# A nanobody against a DprA winged helix domain

The target was a DprA winged helix domain-containing protein from a Thermoprotei archaeon.

Target sequence: MIDPLKLLNTLHSLSAVDEARAVSLNQLSRILGVDPRELEEPLHILHAMEYVIIKGTRVYLSELGILKISSTFC

Starting nanobody, numbered sequentially: QVQLQESGGGLVQPGGSLRLSCAASGRTSGLLVMSWFRQAPGKEREFVAVANLNSDRIFYADSVQGRFTVSRDDAKNTVYLQMNSLKPEDTAVYYCAIMGTTPSGGFEDYWGQGTQVTVSS

This is the structural model for those sequences.
Amino acid sequence: MIDPLKLLNTLHSLSAVDEARAVSLNQLSRILGVDPRELEEPLHILHAMEYVIIKGTRVYLSELGILKISSTFC
Amino acid sequence: QVQLQESGGGLVQPGGSLRLSCAASGRTSGLLVMSWFRQAPGKEREFVAVANLNSDRIFYADSVQGRFTVSRDDAKNTVYLQMNSLKPEDTAVYYCAIMGTTPSGGFEDYWGQGTQVTVSS
Repeated sequence: MIDPLKLLNTLHSLSAVDEARAVSLNQLSRILGVDPRELEEPLHILHAMEYVIIKGTRVYLSELGILKISSTFC
Repeated sequence: QVQLQESGGGLVQPGGSLRLSCAASGRTSGLLVMSWFRQAPGKEREFVAVANLNSDRIFYADSVQGRFTVSRDDAKNTVYLQMNSLKPEDTAVYYCAIMGTTPSGGFEDYWGQGTQVTVSS
């Protein structure tokens, strides 16, 4: 399973911060170097945490997800 | 640290029901989701269900939607998986897992040892 934090960081680096900038699962899989099916488990987890919003095959960070990434420095 | 204790597995006939329990102890803050997973011999681990621990949101895999139900007893820090209309395809070791935050902003997970569910006539 891809580390959920790595997936959040990747979405943030792609500026996937609203529906207009949502990123496809195929694009995510190419960037991460994994099969798109390997993204299902971490995306289910992040979605349940309310950190991402899923629209069909596209994903972007929720407001809570953006705040989570912004708070990861210590 | 979170310790997870699973129970409720067993042998059941097709069409039958079982209720799995996952009791959590230890850490009580910063926990975000509890998940149920399963793994059949020779297959990859499969998502079953996930519950948001801070709301009433619960999500299910398509393969179990309508047959499995997650419920919570917050006083006992226990999450249940009610499995109805069981099929031979549901045969697997079932695991519960909890994921929470770290102080550095990452995630950490805790897993139970698994409980065997066997659906066979």

Every structure and effect on binding described here came from a prediction model, so each is a plausible estimate rather than a measurement.

## CDR2 and the target's histidines

The first variant changed phenylalanine 59 to asparagine in CDR2 and was predicted to boost binding. The phenylalanine had rested against the target's His47 and Ala48. Asparagine instead lay against target His44 and hydrogen-bonded to its backbone and to His47, while the binder's Arg57 also gained a bond to His47. A small amide probably suited this polar stretch of helix better than a ring that could not make such bonds. This variant became the parent sequence.

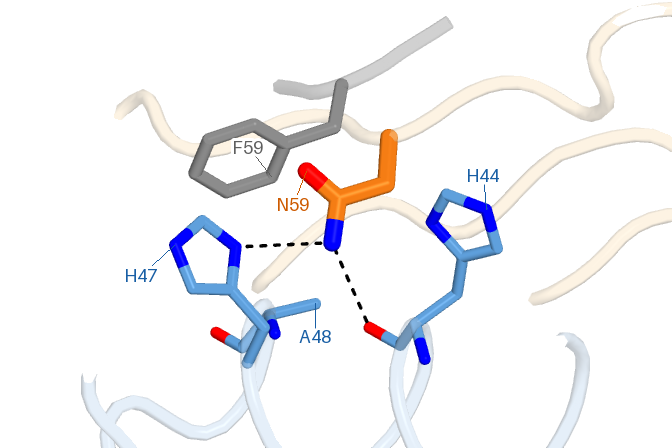
Phenylalanine 59 to asparagine beside target His44, His47 and Ala48, with the old side chain gray, the new one orange and target residues blue. Only one of the repeated predictions is pictured each time, with dashes for its possible hydrogen bonds; some don't hold up in repeat predictions, and the text doesn't count them.

## CDR1 and CDR3 around Met49 and Lys68

Mutating leucine 32 to tyrosine in CDR1 was predicted to diminish binding sharply. Leucine had touched the target's Met49, but the variant could not be docked with confidence, so its contacts were unknown. The longer, more rigid side chain may have been hard to accommodate, and leucine stayed.

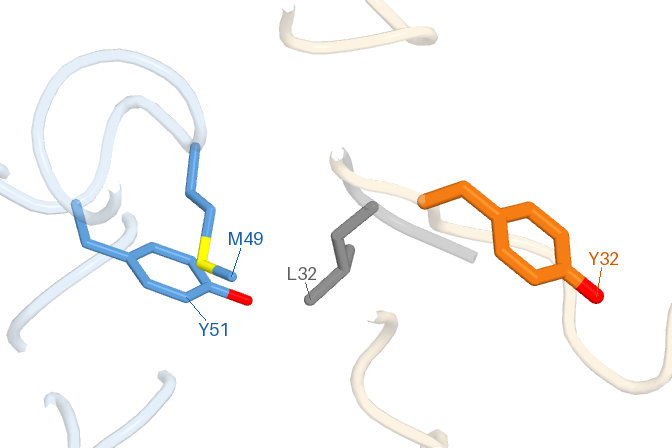
Leucine 32 to tyrosine near target Met49 and Tyr51, with the variant superposed on the parent's pose.

In CDR3, threonine 101 to aspartate was predicted to boost binding. Threonine had only grazed the target's Lys68, whereas aspartate formed a salt bridge with it. Around that pair, the backbone of binder Gly106 bonded to Lys68, binder Leu32 reached target Tyr51, and binder Phe107 picked up target Leu46. The charge pairing seemed to settle the loop against the target, and Asp101 joined the parent sequence.

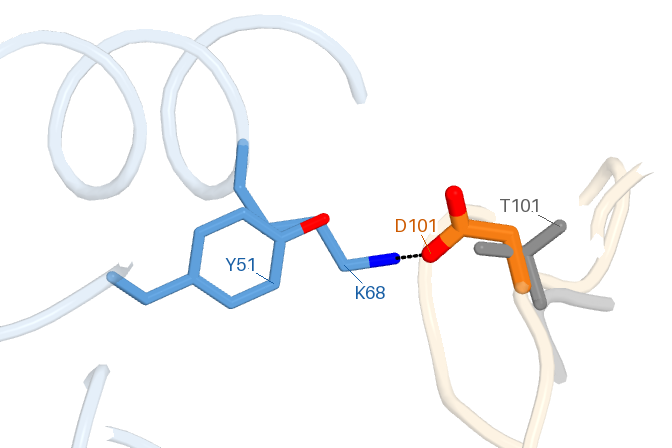
Threonine 101 to aspartate, shown with target Tyr51 and Lys68.

Shortening valine 33 to alanine in CDR1 was predicted to diminish binding. Valine had covered the target's Ala48 and Met49, but alanine reached only Met49, and the neighboring Leu32 lost target Tyr51. Binder Asn52 and Met99 gained contacts with target Ala48 and Ile45, respectively, yet these apparently did not replace the valine's methyl groups. The mutation was dropped.

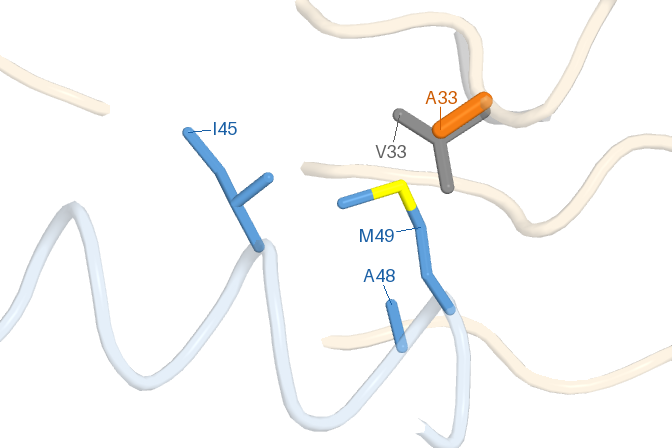
Valine 33 to alanine, shown with target Ile45, Ala48 and Met49.

A large drop in binding was predicted for phenylalanine 107 to leucine in CDR3. The ring had occupied a largely hydrophobic pocket formed by the target's Pro4, Leu5, Leu8, Leu46, Met49, Tyr51 and Lys68. In the variant the nanobody moved, and leucine met target Ile54 instead. It was probably too small to fill the pocket as well, so Phe107 remained.

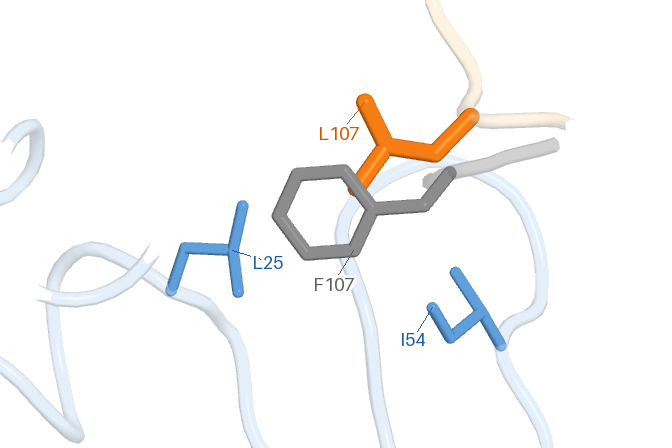
Phenylalanine 107 to leucine near target Leu25 and Ile54, with the parent superposed on the variant's pose.

## In and around CDR2

The next variant combined asparagine 54 to arginine in CDR2 with aspartate 109 to threonine in CDR3, and it was predicted to boost binding. Neither position touched the target consistently, before or after. Elsewhere, the backbone of binder Asp62 gained a hydrogen bond to target Glu40, and binder Met99 met target Ile45. The contacts did not reveal how this came about or which mutation mattered. Both were carried into the parent sequence.

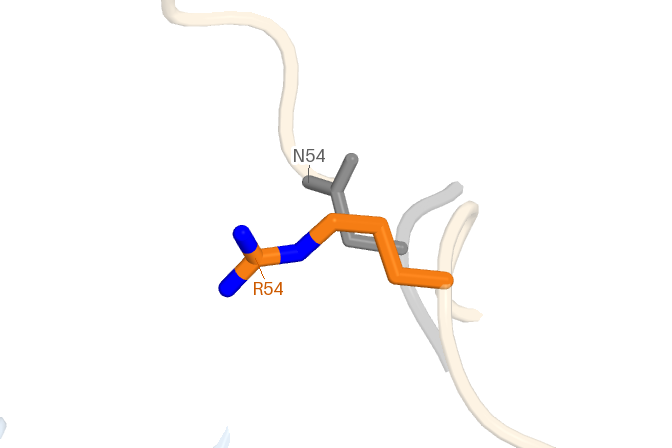
Asparagine 54 to arginine, with no target residue near enough to draw.

Asparagine 52 to tryptophan, also in CDR2, was predicted to diminish binding greatly. The asparagine had hydrogen-bonded to the backbone of target Ala48, and no reliable placement emerged for the variant. A bulky indole presumably could not reproduce that close approach to the helix. Asn52 was kept.

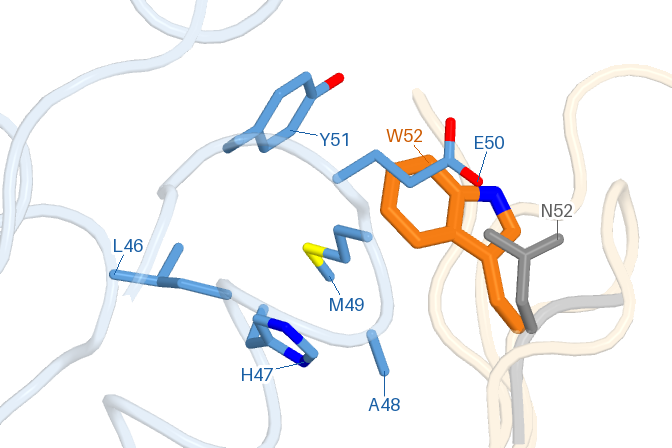
Asparagine 52 to tryptophan beside target Leu46 through Tyr51, with the variant superposed on the parent's pose.

## The CDR1 side of the interface

For methionine 34 to arginine in CDR1, the model predicted much weaker binding. Neither side chain engaged the target, yet the nanobody shifted. Its Leu32 lost target Met49 and Tyr51, and its Phe47 lost target Glu41, although its Phe37 gained target His44. This position usually points into the nanobody core, where a charge could have disturbed the support for CDR1. Methionine stayed.

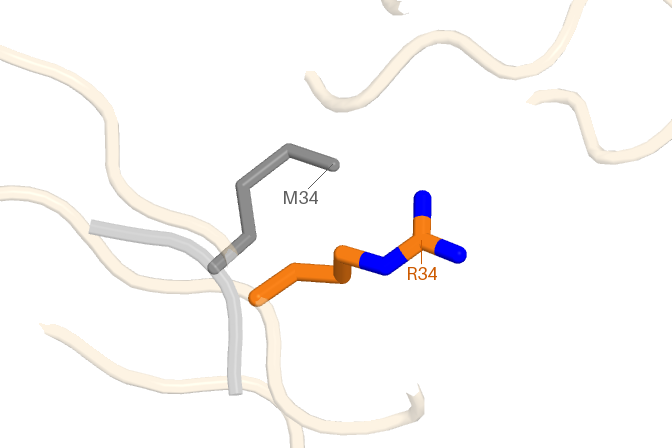
Methionine 34 to arginine, with no target residue within drawing distance.

Leucine 32 to tyrosine and phenylalanine 107 to leucine were then made together, and the pair was predicted to diminish binding severely. Tyr32 kept contact with target Met49 and hydrogen-bonded to target Tyr51, so a tyrosine could fit in this setting. Leu107, however, retained only Pro4, Leu5 and Met49 of the target's pocket, and binder Met99 lost Met49 as well. An underfilled pocket was a plausible cause, but each mutation had already fared badly alone and the blame could not be divided. Neither was adopted.

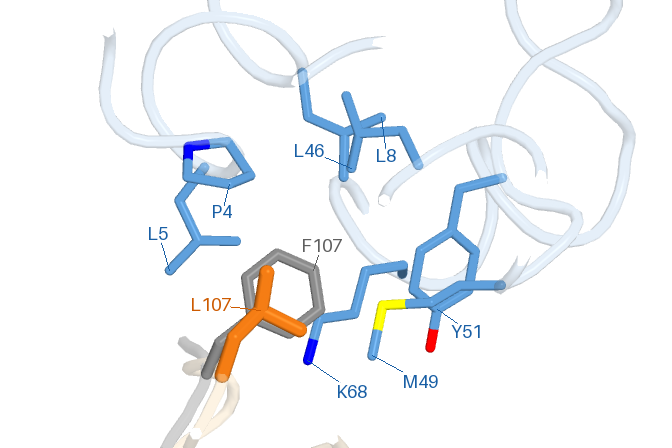
Phenylalanine 107 to leucine among target Pro4, Leu5, Leu8, Leu46, Met49, Tyr51 and Lys68.

## Along the helices bearing Ala48 and Lys68

Pairing arginine 57 to asparagine in CDR2 with glycine 105 to leucine in CDR3 was predicted to diminish binding. Arginine had bonded to the backbone of target His47 and lain across His47, Ala48 and Glu50. Asparagine bonded to the backbones of His47 and Ala48 but no longer reached Glu50. Leu105 gained contacts with target Leu5 and Thr72, while the glycine's backbone bond to Lys68 disappeared. Either loss could have outweighed the gains, and the parent sequence was unchanged.

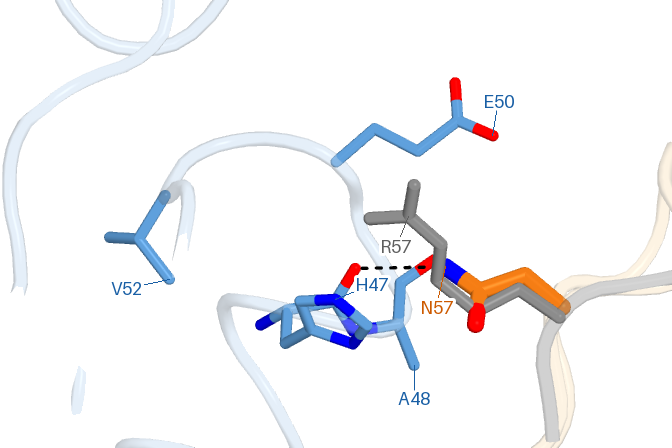
Arginine 57 to asparagine, shown with target His47, Ala48, Glu50 and Val52.

Valine 33 to alanine was tried again, now alongside Arg54 and Thr109, and this time was predicted to diminish binding strongly. Alanine again held target Met49 but not Ala48. The binder's Asn52 moved against both, and its Arg54 bonded to target Tyr51. However, binder Leu32, Phe47 and Val50 lost target Tyr51, Glu41 and His44, respectively. The missing bulk seemed to unsettle packing along the helix, so valine was retained.

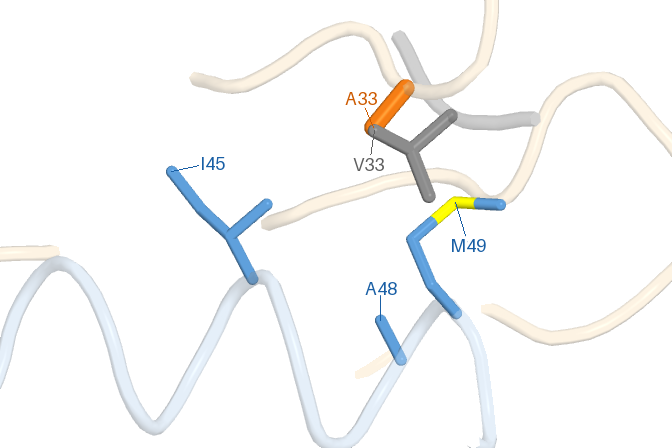
Valine 33 to alanine in the later parent, beside target Ile45, Ala48 and Met49.

## The pocket and its rim

Changing phenylalanine 107 to lysine was predicted to diminish binding drastically. The nanobody adopted another pose, in which lysine only brushed the target's Leu43, Ile54 and Gly56. Burying a positive charge in the hydrophobic pocket, next to target Lys68, would likely have been costly. The mutation was discarded.

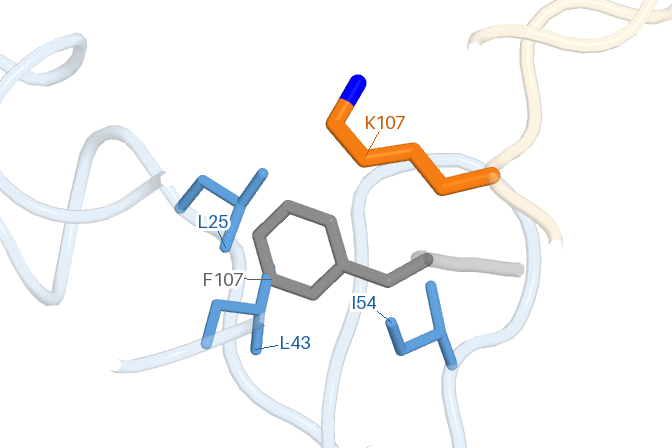
Phenylalanine 107 to lysine near target Leu25, Leu43 and Ile54, with the parent superposed on the variant's pose.

Leucine 32 to isoleucine left predicted binding essentially unchanged. Both isomers touched the target's Met49 and Tyr51, suggesting that an aliphatic group of this size mattered more than its branching. The parent sequence kept leucine.

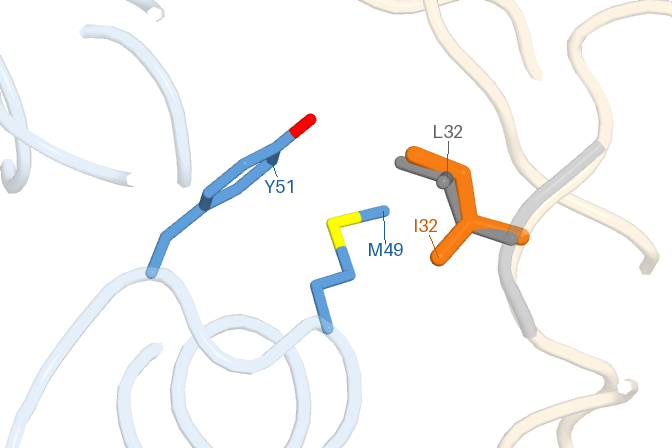
Leucine 32 to isoleucine, shown with target Met49 and Tyr51.

With glutamate 108 to aspartate in CDR3, binding was predicted to stay about the same. Neither acid made a lasting contact with the target, and the charge was preserved, so there was probably little to gain or lose. Glutamate remained.

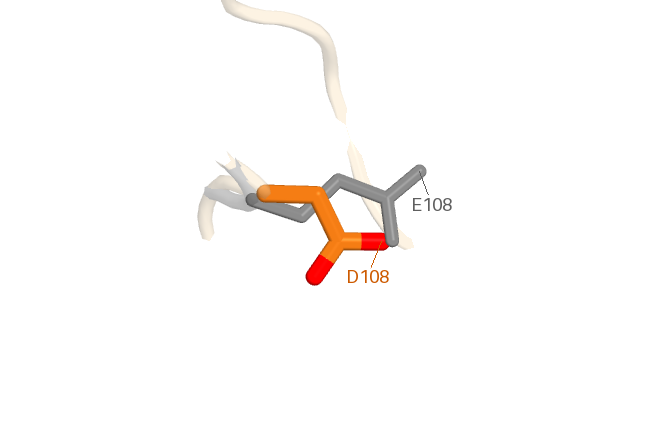
Glutamate 108 to aspartate, with no target residue close enough to show.

Phenylalanine 107 to glutamate was predicted to diminish binding steeply, and the variant could not be placed with confidence. Although target Lys68 bordered the pocket, a carboxylate was presumably a poor match for the nonpolar walls that had enclosed the ring. Phe107 stayed.

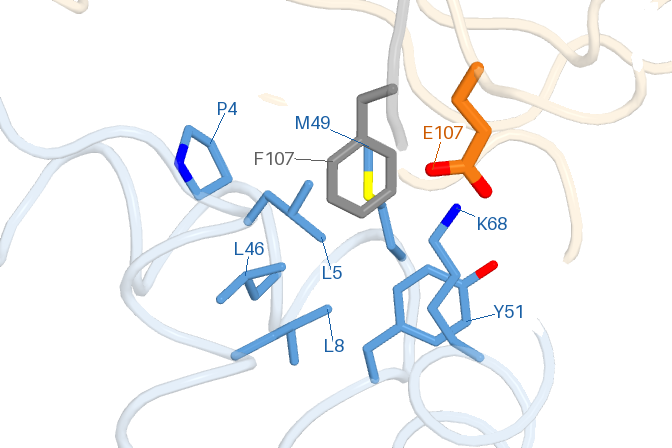
Phenylalanine 107 to glutamate among target Pro4, Leu5, Leu8, Leu46, Met49, Tyr51 and Lys68, with the variant superposed on the parent's pose.

## Polar contacts at Lys68 and His44

The model predicted a large loss of binding for aspartate 101 to serine. In the parent sequence, aspartate had both formed a salt bridge with target Lys68 and hydrogen-bonded to target Tyr51. Serine made no consistent contact, and the nanobody docked differently. Together with the earlier threonine, this suggested that a short, neutral hydroxyl could not do the carboxylate's job. Aspartate was kept.

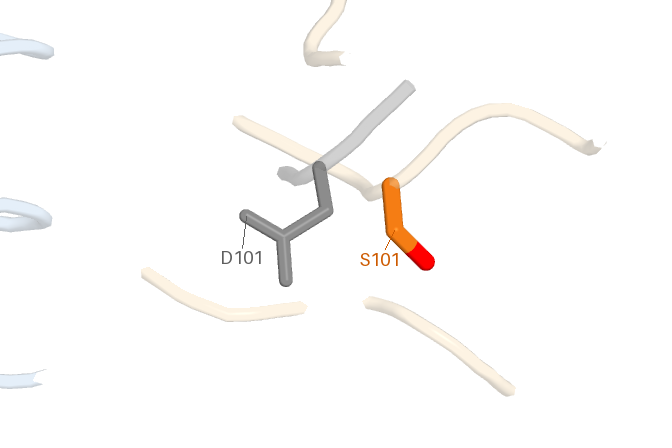
Aspartate 101 to serine, with the parent superposed on the variant's pose and no target residue near enough to draw.

Reverting asparagine 59 to phenylalanine was predicted to diminish binding substantially. The ring returned to target His47 and Ala48, giving up the hydrogen bonds to His44 and His47. Binder Phe47 lost target Glu41, binder Val50 lost His44, and binder Arg57 lost its bond to the His47 backbone. The asparagine thus appeared to help seat its neighbors too, and it was retained.

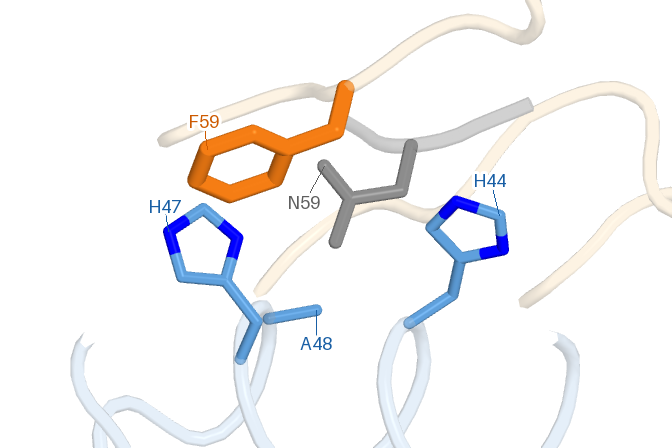
Asparagine 59 to phenylalanine, shown with target His44, His47 and Ala48.

## The resulting complex

The best design carried Arg54, Asn59, Asp101 and Thr109. It was predicted to bind far better than the starting nanobody, though its interface was modelled with only moderate confidence.

Final sequence: QVQLQESGGGLVQPGGSLRLSCAASGRTSGLLVMSWFRQAPGKEREFVAVANLRSDRINYADSVQGRFTVSRDDAKNTVYLQMNSLKPEDTAVYYCAIMGDTPSGGFETYWGQGTQVTVSS

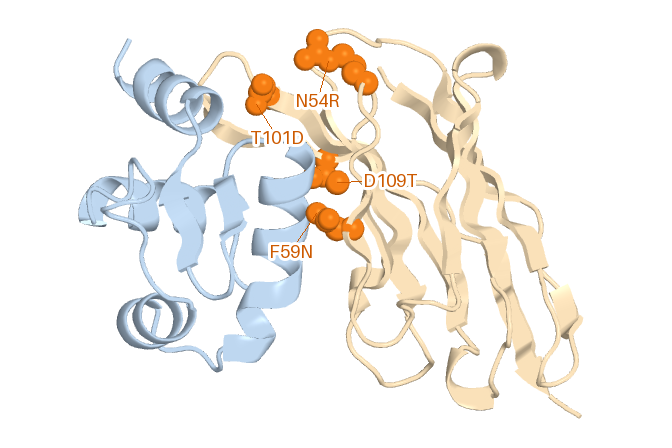
The final complex, with the target pale blue, the nanobody pale orange and the side chains that differ from the start as orange spheres.

## What this target wants from a binder

The predictions favored a large hydrophobic ring at binder position 107, filling the pocket between the target's N-terminal helix, Leu46, Met49, Tyr51 and Lys68. At the rim, they favored aspartate at binder position 101 to engage target Lys68 and Tyr51, with the backbones of binder Gly105 and Gly106 also holding Lys68.

Over the target's Ala48, Met49 and Tyr51, the preferred binder residues were aliphatic: leucine or isoleucine at 32 and valine at 33. Along the helix from target His44 to Ala48, the predictions favored compact hydrogen-bonding side chains, namely asparagine at binder positions 52 and 59. Binder Arg57 also spanned this region, though its contribution was never isolated. Arg54 and Thr109 helped as a pair without any steady contact of their own.

The predictions argued against leucine or a charge at binder position 107, a short neutral residue at 101, alanine at 33, the aromatics tried at 32, 52 and 59, and arginine at the probably buried position 34.